Residue swaps in an antibody Fv modelled against the periplasmic mercury ion-binding protein

The target is the periplasmic mercury ion-binding protein, a small bacterial protein that carries mercury ions on a pair of cysteines. The binder is an antibody Fv, with its two chains called VH and VL. All structures and outcomes here are the output of a structure prediction model; no binding was measured. Residues are numbered sequentially along each chain as shown, not by an antibody scheme.

Target: MSHEKTVLRWASVLSLLTAPTWASIQTVMLSVSSMNCPVCPITVKKALNKVPGVSKTNMNFEKRQAIVTFDDAKTSVDALTRATRDAGYPSVLAGSRNE

Starting design: VH: QVQLQQPGADLVRPGVSVKLSCKASGYTFTGRFMNWVKQRPGQGLEWIGMIFPDNGNTRLSQKFKDKATLTVDKSSSTAYMQLSSPTSEDSAVYYCARLSDDGLWFDYWGQGTLVTVSA VL: DIVLTQSPASLTVSLGQRATISCRASKSVSDGPDDELEWYQQKPGQPPKLLIYRASTLESGIPARFSGSGSRTDFTLTINPVEADDVATYYCQQGEDVPLTFGGGTKLEIK

The two are predicted to dock like this:
């Protein structure tokens, strides 16, 4: 009986500690092969910059890539690729760099 | 090391199309958008449009859509702008300018070609 | 089209003083974390030269006495201290939207 109460207390503490994670600034490279026009990079950059948690979007027009720096506690690669897809420019993760 | 070479001047008769050149060196020509900018004597700067040399795709400002045609020759790393049906209003310095790889600003400029449309 | 209005149209300062040039946009040029506003210097008989991009980032090789500030619609180029070599016309340019547009320019003179 007391052992179960102790376990429940530990489980409750672990539950509360799983809600927030330490922010980690991530930089990912998205391949956006459909960027083949002069205005395409503008639309892609604007779509990514609207995602909460994005702090930097650098375009590489030559390689049809977007390099996105974001807070992984606020957003994710899935949210980034969804944002570009919803803007008409489907993208895929092509690379990432931690820290 | 990046250079955009333009002829210094071009004398043009009214109504006779003129083709301005911009020869690029010191970088991968097909990897960067090339832009054209107009400046009338003693006046400000007007963006004409841009071209991506890799595929020839262009965007022109609405004001110039019937005036300017942008092309490239990839083998010579040369961008061109043709002015159709020149009038005295087309007398200006025309710059080519390279777009940044990261945003919509111009990191290198040619010396400009002074186009004079003789009456 | 985003209209950029520069003030003053011309400015005369003494050597060693501060020059302040304003650029106001007809709509916000903010793009998430960035303000897409550039500054160029054009000396007589020369092409424009990039000084500052994204409102406040100094281009490589440009002296630190040039600085940019502002956000959204109101931007400032500051030259401090002004040197004789700074006699030029200064243009702002927005990179938020196409067509790309320039301010009308501000001519800086030394008295």
């Amino acid at each position: 009986m007391s052992h179960e109460k102790t376990v429940l207390r530990w489980a409750s503490v672990l539950s509360l500690l799983t809600a927030p994670t330490w922010a980690s600034i991530q930089t990912v490279m998205l391949s956006v092969s459909s960027m083949n026009c002069p205005v395409c990079p503008i639309t892609v950059k604007k779509a990514l910059n609207k995602v909460p948690g994005v702090s930097k979007t650098n375009m590489n027009f030559e390689k049809r890539q977007a390099i996105v720096t974001f807070d992984d506690a606020k957003t994710s690669v899935d949210a980034l690729t969804r944002a570009t897809r919803d803007a008409g420019y489907p993208s895929v993760l092509a690379g990432s760099r931690n820290e | 090391q990046v250079q955009l070479q333009q002829p210094g001047a071009d004398l043009v008769r009214p109504g006779v199309s003129v083709k301005l050149s911009c020869k690029a060196s010191g970088y991968t020509f097909t990897g960067r958008f090339m832009n054209w900018v107009k400046q009338r004597p003693g006046q400000g700067l007007e963006w004409i449009g841009m071209i991506f040399p890799d595929n020839g795709n262009t965007r022109l400002s609405q004001k110039f859509k019937d005036k300017a045609t942008l092309t490239v020759d990839k083998s010579s790393s040369t961008a061109y702008m043709q002015l159709s049906s020149p009038t005295s209003e087309d007398s200006a310095v025309y710059y080519c300018a390279r777009l940044s790889d990261d945003g919509l600003w111009f990191d290198y400029w040619g010396q400009g070609t002074l186009v004079t449309v003789s009456a | 089209d985003i209209v950029l209005t520069q003030s003053p149209a011309s400015l005369t300062v003494s050597l060693g003083q501060r020059a302040t040039i304003s650029c106001r946009a007809s709509k916000s040029v903010s793009d998430g974390p960035d303000d897409e506003l550039e500054w160029y210097q054009q000396k007589p008989g020369q092409p424009p030269k990039l000084l500052i991009y994204r409102a406040s980032t100094l281009e490589s090789g440009i002296p630190a006495r040039f600085s940019g500030s502002g956000s959204r619609t109101d931007f400032t180029l500051t030259i401090n201290p002004v040197e004789a070599d700074d006699v030029a016309t200064y243009y702002c340019q927005q990179g938020e939207d196409v067509p790309l547009t320039f301010g009308g320019g501000t001519k800086l003179e030394i008295k």

In the starting model, VH covers the target's cysteine loop and the neighbouring strand edge. VH Phe33 packs against target Cys37, Pro38 and Phe61, while VH Met50 and Arg59 also rest on Pro38. The side chains of VH Asn55 and Asn57 hydrogen-bond to the backbone of target Asn36. In the third VH loop, Asp101 and Asp102 bond to the target's 58 to 62 stretch, Leu99 packs on Phe61 and Leu104 on Ile42. VL faces a basic helix: its Asp31, Asp34 and Glu36 pair with target Lys45, Glu96 pairs with Lys46, and Asp31 also bonds to Asn49. VL Arg54 lies near Lys45 with the same charge, and VL Val98 packs on Val39. This design is the first parent; each trial is compared with the parent of the moment.

Trial 1 combines two swaps in the second VH loop, phenylalanine 52 to tyrosine and arginine 59 to lysine. The double variant is a better predicted binder and becomes the parent. Phe52 only grazes target Phe61, whereas Tyr52 packs on Asn36 and Arg64 and hydrogen-bonds to Arg64. Lys59 keeps the contact with Pro38 and adds Val39. The hydroxyl that tyrosine brings probably suits this polar, basic edge, though the two swaps are not separated.

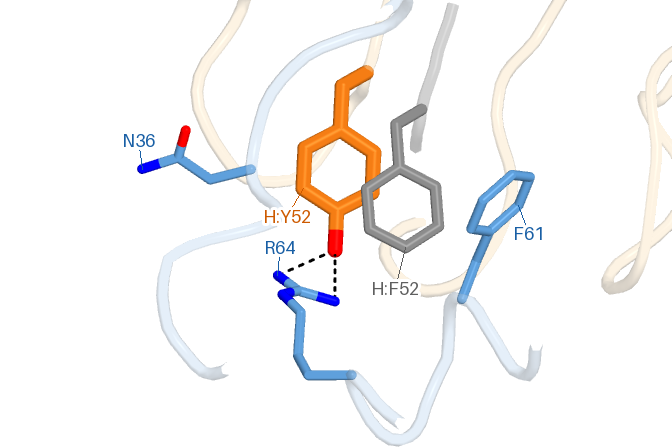
VH phenylalanine 52 to tyrosine, with the old side chain in gray, the new one in orange and target residues Asn36, Phe61 and Arg64 in blue. The close-ups each come from a single predicted structure, whose polar contacts are dashed; the description keeps to bonds found in a majority of the models.

Trial 2 brings threonine 58 to valine and leucine 104 to tryptophan, both in VH. The result is level with the parent as a predicted binder, so the parent stays. Residue 58 grazes Pro38 before and after. Trp104 spreads from Ile42 alone to Pro41, Ile42, Lys45 and Phe61, but VH Asp101 loses its packing on Asn60 and Phe61, and VH Asp102 its bond to the Asn58 side chain. The larger ring's gains may simply be offset by these losses.

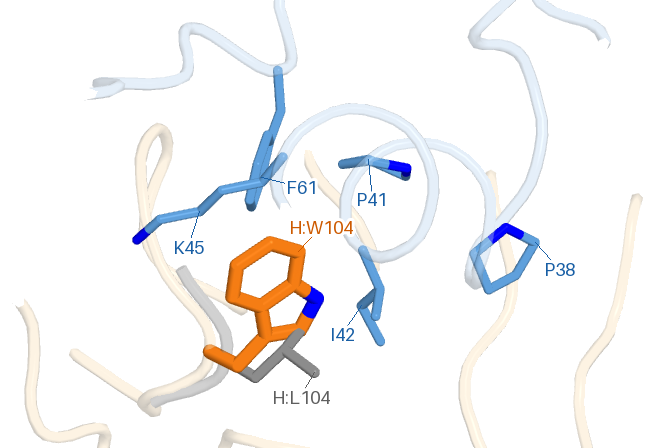
VH leucine 104 to tryptophan, with target residues Pro38, Pro41, Ile42, Lys45 and Phe61.

Trial 3 pairs VH glycine 31 to serine with VL arginine 54 to lysine. It is a far poorer predicted binder, and the parent is kept. In the parent, Gly31 lightly touches target Glu62 and Arg54 sits near Lys45. The variant's placement is too uncertain for its contacts to be read. Lysine keeps the positive charge of arginine, so charge alone does not explain the drop.

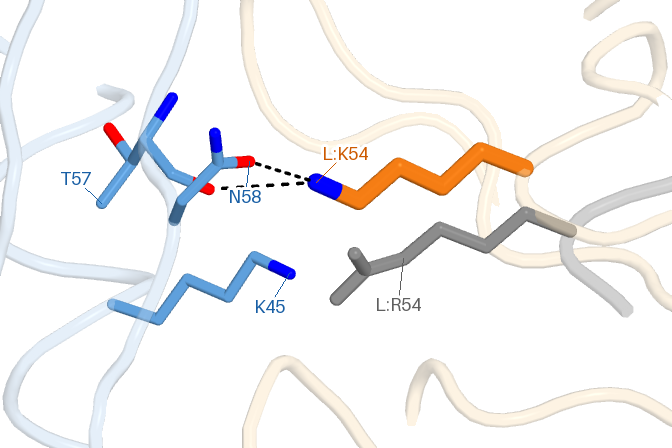
VL arginine 54 to lysine, with target residues Lys45, Thr57 and Asn58.

Trial 4 tests threonine 58 to aspartate and aspartate 102 to glutamate, both in VH. This pair makes a poorer predicted binder and is not carried forward. Residue 58 still only grazes Pro38. Asp102 bonds to the Asn58 side chain and the Met59 backbone, while Glu102 does little more than brush Met59. The charge is unchanged, so the longer side chain may be what misplaces the acid group.

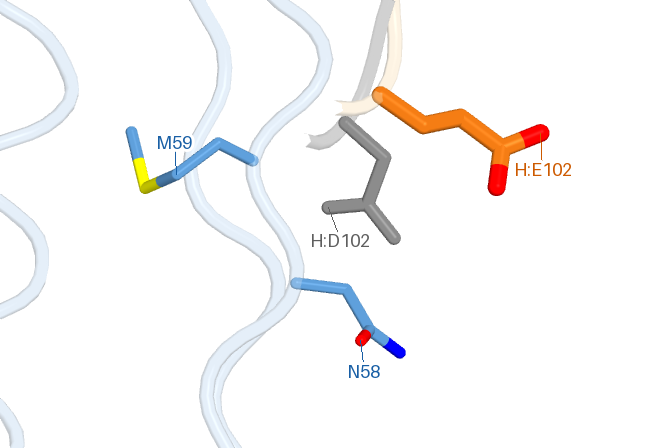
VH aspartate 102 to glutamate, with target residues Asn58 and Met59.

Trial 5 joins VH aspartate 101 to serine with VL aspartate 34 to leucine. The outcome is a far poorer predicted binder, and the parent stands. Asp101 uses its side chain to bond to the backbone of Phe61 and Glu62, and Asp34 forms a salt bridge with Lys45. No dependable pose shows what replaces them. Leucine cannot pair with a lysine, which may account for part of the loss.

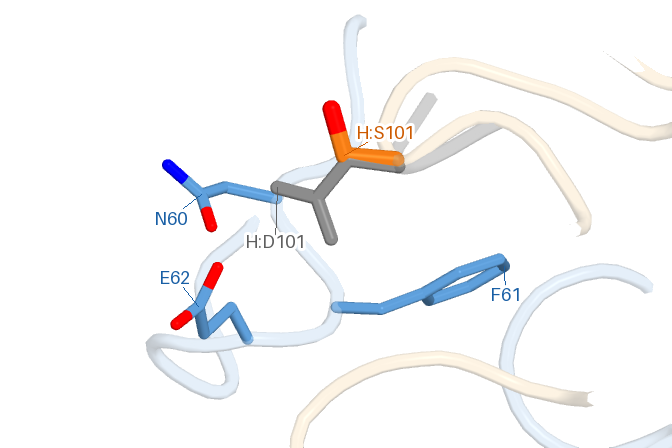
VH aspartate 101 to serine, the variant laid onto the earlier design's pose, with target residues Asn60, Phe61 and Glu62.

Trial 6 changes VH asparagine 55 to leucine and VL glycine 32 to asparagine. Again the variant is a far poorer predicted binder; the parent does not change. Asn55 hydrogen-bonds through its side chain to the Asn36 backbone, and Gly32 lightly touches Asn49. The new contacts cannot be read with confidence, but a leucine side chain cannot make the bond that Asn55 makes, a plausible contributor.

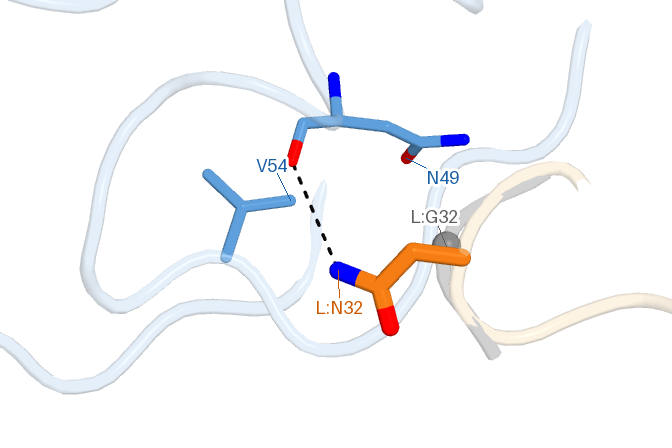
VL glycine 32 to asparagine, with target residues Asn49 and Val54.

Trial 7 takes VH asparagine 57 to glutamine and VL valine 98 to proline. Together they give a better predicted binder, which becomes the parent. Asn57 bonds to the Asn36 backbone; Gln57 gives that up and packs on Cys37 instead. Residue 98 makes only light contact either way, and the neighbouring VL Pro33 now packs on Asn49. These modest exchanges do not clearly explain the gain.

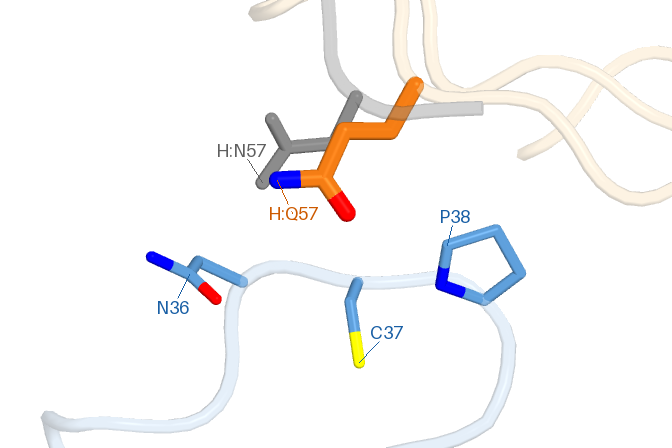
VH asparagine 57 to glutamine, with target residues Asn36, Cys37 and Pro38.

Trial 8 places two aromatics in the second VH loop, methionine 50 to phenylalanine and glutamine 57 to phenylalanine. The variant is a far poorer predicted binder, leaving the parent in place. Met50 packs on Pro38 and Gln57 on Cys37, and the model settles on no trustworthy arrangement for their replacements. Two rigid rings may be too bulky beside the cysteine loop.

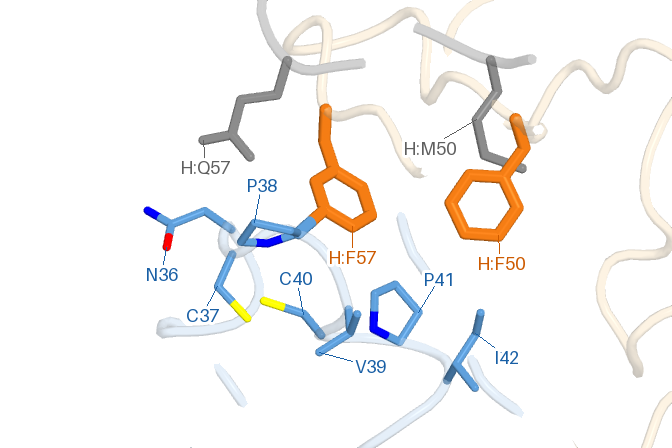
VH glutamine 57 to phenylalanine and methionine 50 to phenylalanine, with target residues Asn36, Cys37, Pro38, Val39, Cys40, Pro41 and Ile42.

Trial 9 combines VH glycine 31 to glutamate with VL aspartate 31 to leucine. It is a far poorer predicted binder than the parent, which is retained. Gly31 lies by target Phe61 and Glu62; Asp31 pairs with Lys45, packs on Lys46 and bonds to Asn49. The variant's pose is unreliable, but one swap brings an acid near Glu62 and the other removes one facing lysines, both unfavourable on charge.

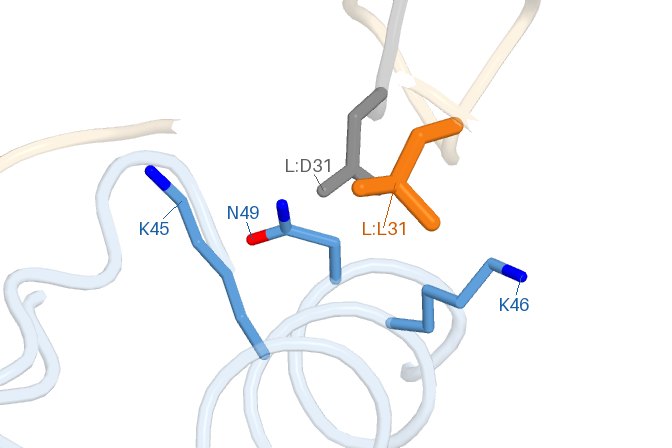
VL aspartate 31 to leucine, with target residues Lys45, Lys46 and Asn49.

Trial 10 makes the swaps leucine 104 to tyrosine in VH and glycine 32 to isoleucine in VL. The pair is a better predicted binder and is the new parent. Leu104 packs only on Ile42. Tyr104 covers Pro41, Ile42 and Phe61, and its side chain hydrogen-bonds to the Pro38 backbone. Ile32 makes only light contacts, with Asn49 and Ser55. VH Asp54 also gains a salt bridge with Arg64, while VH Asp101 loses packing on Asn60 and Phe61. An aromatic ring with a hydroxyl seems to suit this greasy patch with exposed backbone.

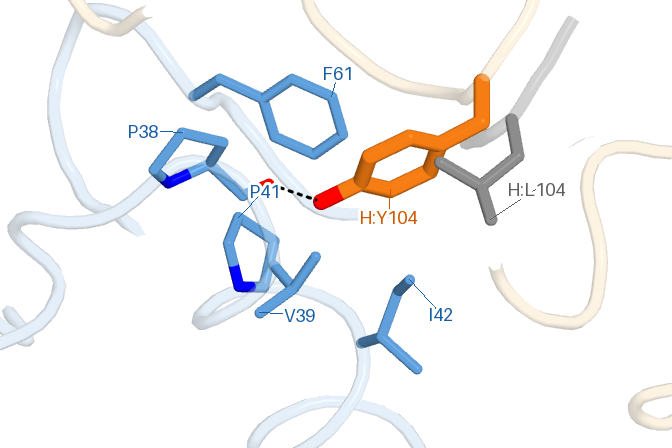
VH leucine 104 to tyrosine, with target residues Pro38, Val39, Pro41, Ile42 and Phe61.

Trial 11 sets lysine 59 to arginine and tyrosine 104 to alanine, both in VH. This is a far poorer predicted binder, so the parent holds. Lys59 packs on Val39, and Tyr104 has the broad contacts just described. No firm pose is available for the variant. Alanine has neither the ring nor the hydroxyl, a likely part of the loss.

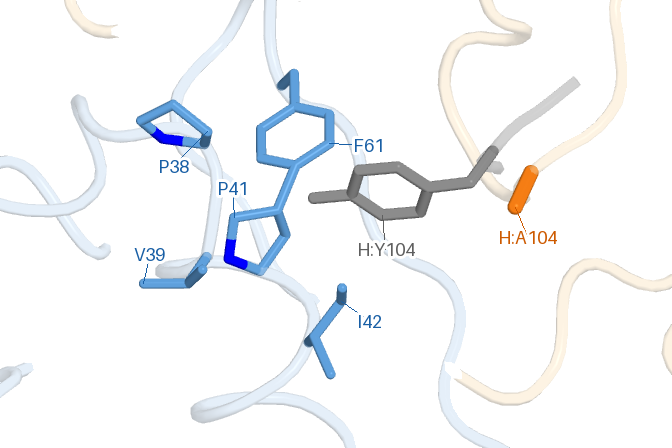
VH tyrosine 104 to alanine, with target residues Pro38, Val39, Pro41, Ile42 and Phe61.

Trial 12 returns VH tyrosine 104 to leucine and takes VL aspartate 34 to asparagine. The double swap is a far poorer predicted binder and is dropped. Its pose, too, is unclear. Leucine lacks the hydroxyl that reaches the Pro38 backbone, and neutral asparagine cannot keep the salt bridge with Lys45. Since earlier parents carry Leu104, the size of the drop may owe much to residue 34, but the trial cannot show this.

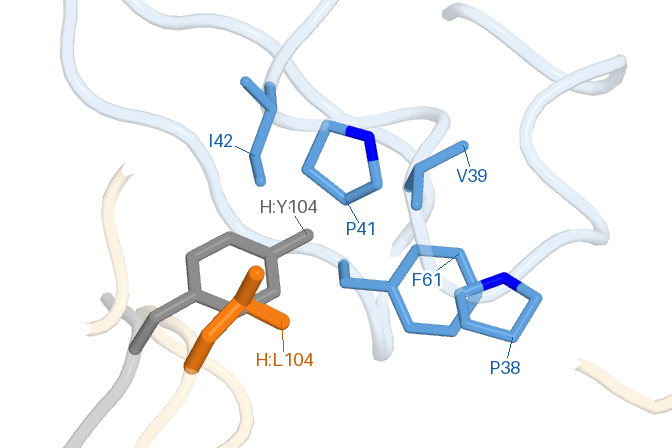
VH tyrosine 104 to leucine, with target residues Pro38, Val39, Pro41, Ile42 and Phe61.

Trial 13 brings VH tyrosine 52 to arginine and VL aspartate 31 to glutamate. As a predicted binder it is about equal to the parent, which stays. Tyr52 packs on Asn36, Pro38 and Arg64 and bonds to Arg64. Arg52 bonds instead to the backbone of Met35 and Phe61, but sits close to Arg64 with like charge. Glu31 keeps the bond to Asn49 and packs on Lys45 and Lys46. New backbone bonds may balance the charge clash.

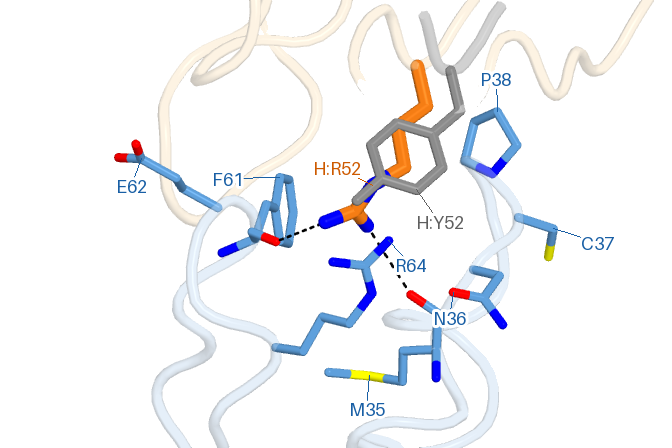
VH tyrosine 52 to arginine, with target residues Met35, Asn36, Cys37, Pro38, Phe61, Glu62 and Arg64.

Trial 14 tries VH glycine 103 to methionine with VL aspartate 31 to glutamine. It proves a poorer predicted binder, and the parent remains. Gly103 grazes Phe61, while Met103 packs widely, on Pro41, Ile42, Lys45 and Met59. Gln31 packs on Lys46 but loses the Asn49 bond, and VH Asp54 loses its salt bridge with Arg64. The added greasy contact apparently does not repay the lost polar ones.

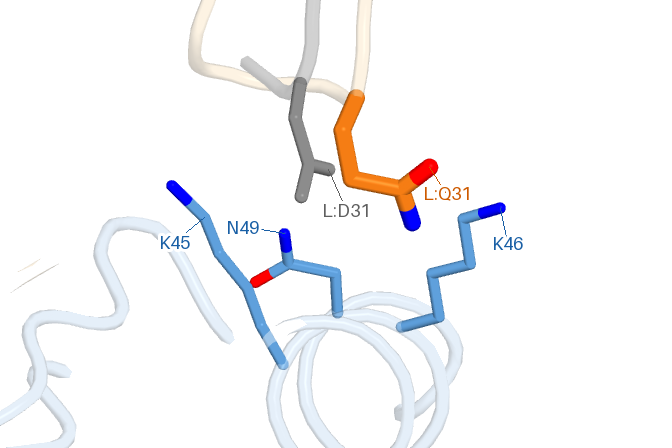
VL aspartate 31 to glutamine, with target residues Lys45, Lys46 and Asn49.

Trial 15 repeats VH tyrosine 52 to arginine, now beside VL aspartate 31 to serine. The variant is once more on a par with the parent as a predicted binder, and nothing is carried forward. Arg52 makes the same contacts as in trial 13. Ser31 keeps the Asn49 bond, and on VL, Asp97 replaces Glu96 as the partner of Lys46. The preserved bond and the exchanged acid fit an unchanged result.

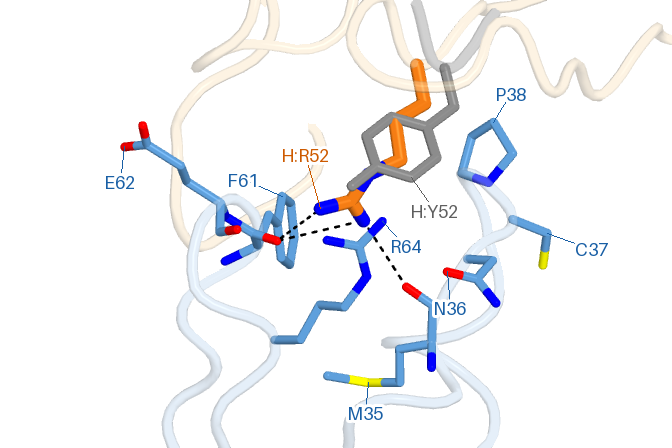
VH tyrosine 52 to arginine, here alongside VL aspartate 31 to serine, with target residues Met35, Asn36, Cys37, Pro38, Phe61, Glu62 and Arg64.

Trial 16 alters phenylalanine 33 to leucine and tyrosine 104 to arginine, both in VH. The product is a poorer predicted binder; the parent is unchanged. Phe33 packs on Cys37, Pro38, Pro41 and Phe61, but Leu33 reaches only Pro38 and Phe61. Arg104 keeps Ile42, loses the Pro38 backbone bond and lies near Lys45. Less aromatic surface and a like-charge approach both plausibly count against it.

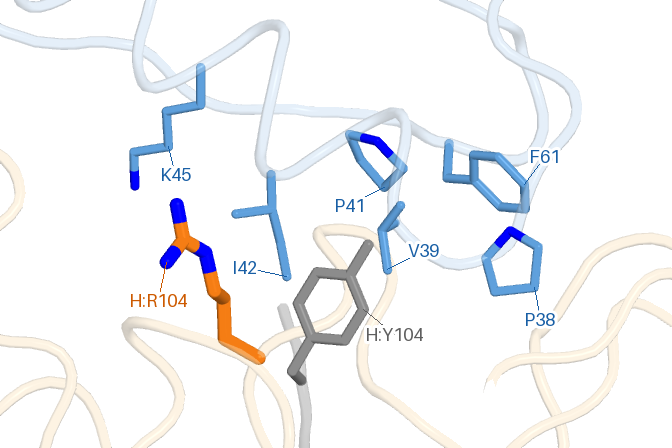
VH tyrosine 104 to arginine, with target residues Pro38, Val39, Pro41, Ile42, Lys45 and Phe61.

Trial 17 combines VH threonine 28 to isoleucine with VL arginine 54 to serine. It is a poorer predicted binder, and the parent is kept. Residue 28 grazes Glu62 in both forms. Ser54 has no steady contact, which removes a like charge from near Lys45 yet brings no gain. Asp31 takes over from Asp34 in pairing with Lys45, and Glu96 loses Lys46, which may contribute.

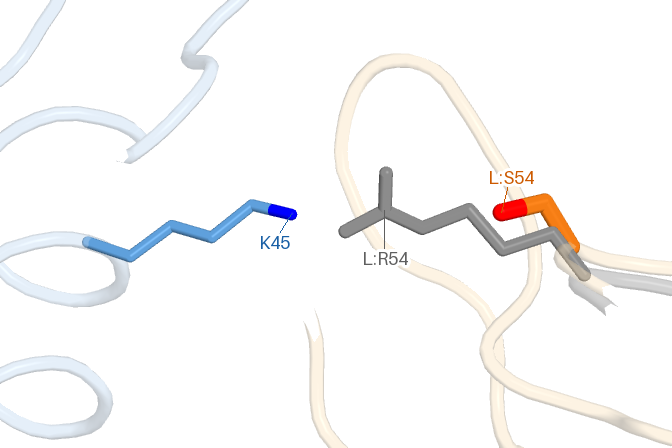
VL arginine 54 to serine, with target residue Lys45.

The overall best is therefore the trial 10 design, a far better predicted binder than the start. It carries VH Tyr52, Gln57, Lys59 and Tyr104, and VL Ile32 and Pro98.

Final design: VH: QVQLQQPGADLVRPGVSVKLSCKASGYTFTGRFMNWVKQRPGQGLEWIGMIYPDNGQTKLSQKFKDKATLTVDKSSSTAYMQLSSPTSEDSAVYYCARLSDDGYWFDYWGQGTLVTVSA VL: DIVLTQSPASLTVSLGQRATISCRASKSVSDIPDDELEWYQQKPGQPPKLLIYRASTLESGIPARFSGSGSRTDFTLTINPVEADDVATYYCQQGEDPPLTFGGGTKLEIK

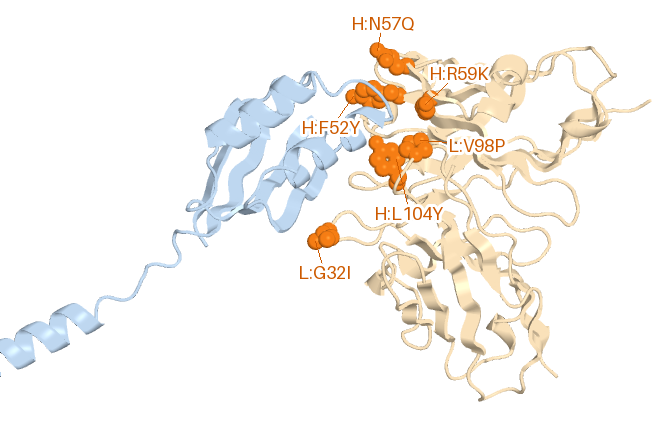
The whole final complex, with the target in pale blue, the binder in pale orange and the side chains that differ from the start as orange spheres.

For this target, the predictions favor a VH that lays aromatic side chains over the patch formed by Pro38, Pro41, Ile42 and Phe61. Phe33 and Tyr104 do this in the final model. At 104, tyrosine arrives with a gain, tryptophan is neutral on an earlier parent, and alanine, leucine and arginine all accompany losses. Position 52 accepts tyrosine or arginine beside Arg64. Position 57 does well with glutamine, but phenylalanine there, tested along with Phe50, does badly. Asn55 and Asp101, which bond to target backbone, are best kept, as is the length of Asp102. VL should present acids to Lys45 and Lys46: both variants that neutralise Asp34 fall far. At VL 31, aspartate, glutamate and serine all keep the Asn49 bond and hold level, while glutamine and leucine accompany losses. Substitutions at VH Gly31 and VL Arg54 are best avoided, although the contacts do not fully say why. Nearly every trial joins two swaps, so these preferences are leads to test one at a time.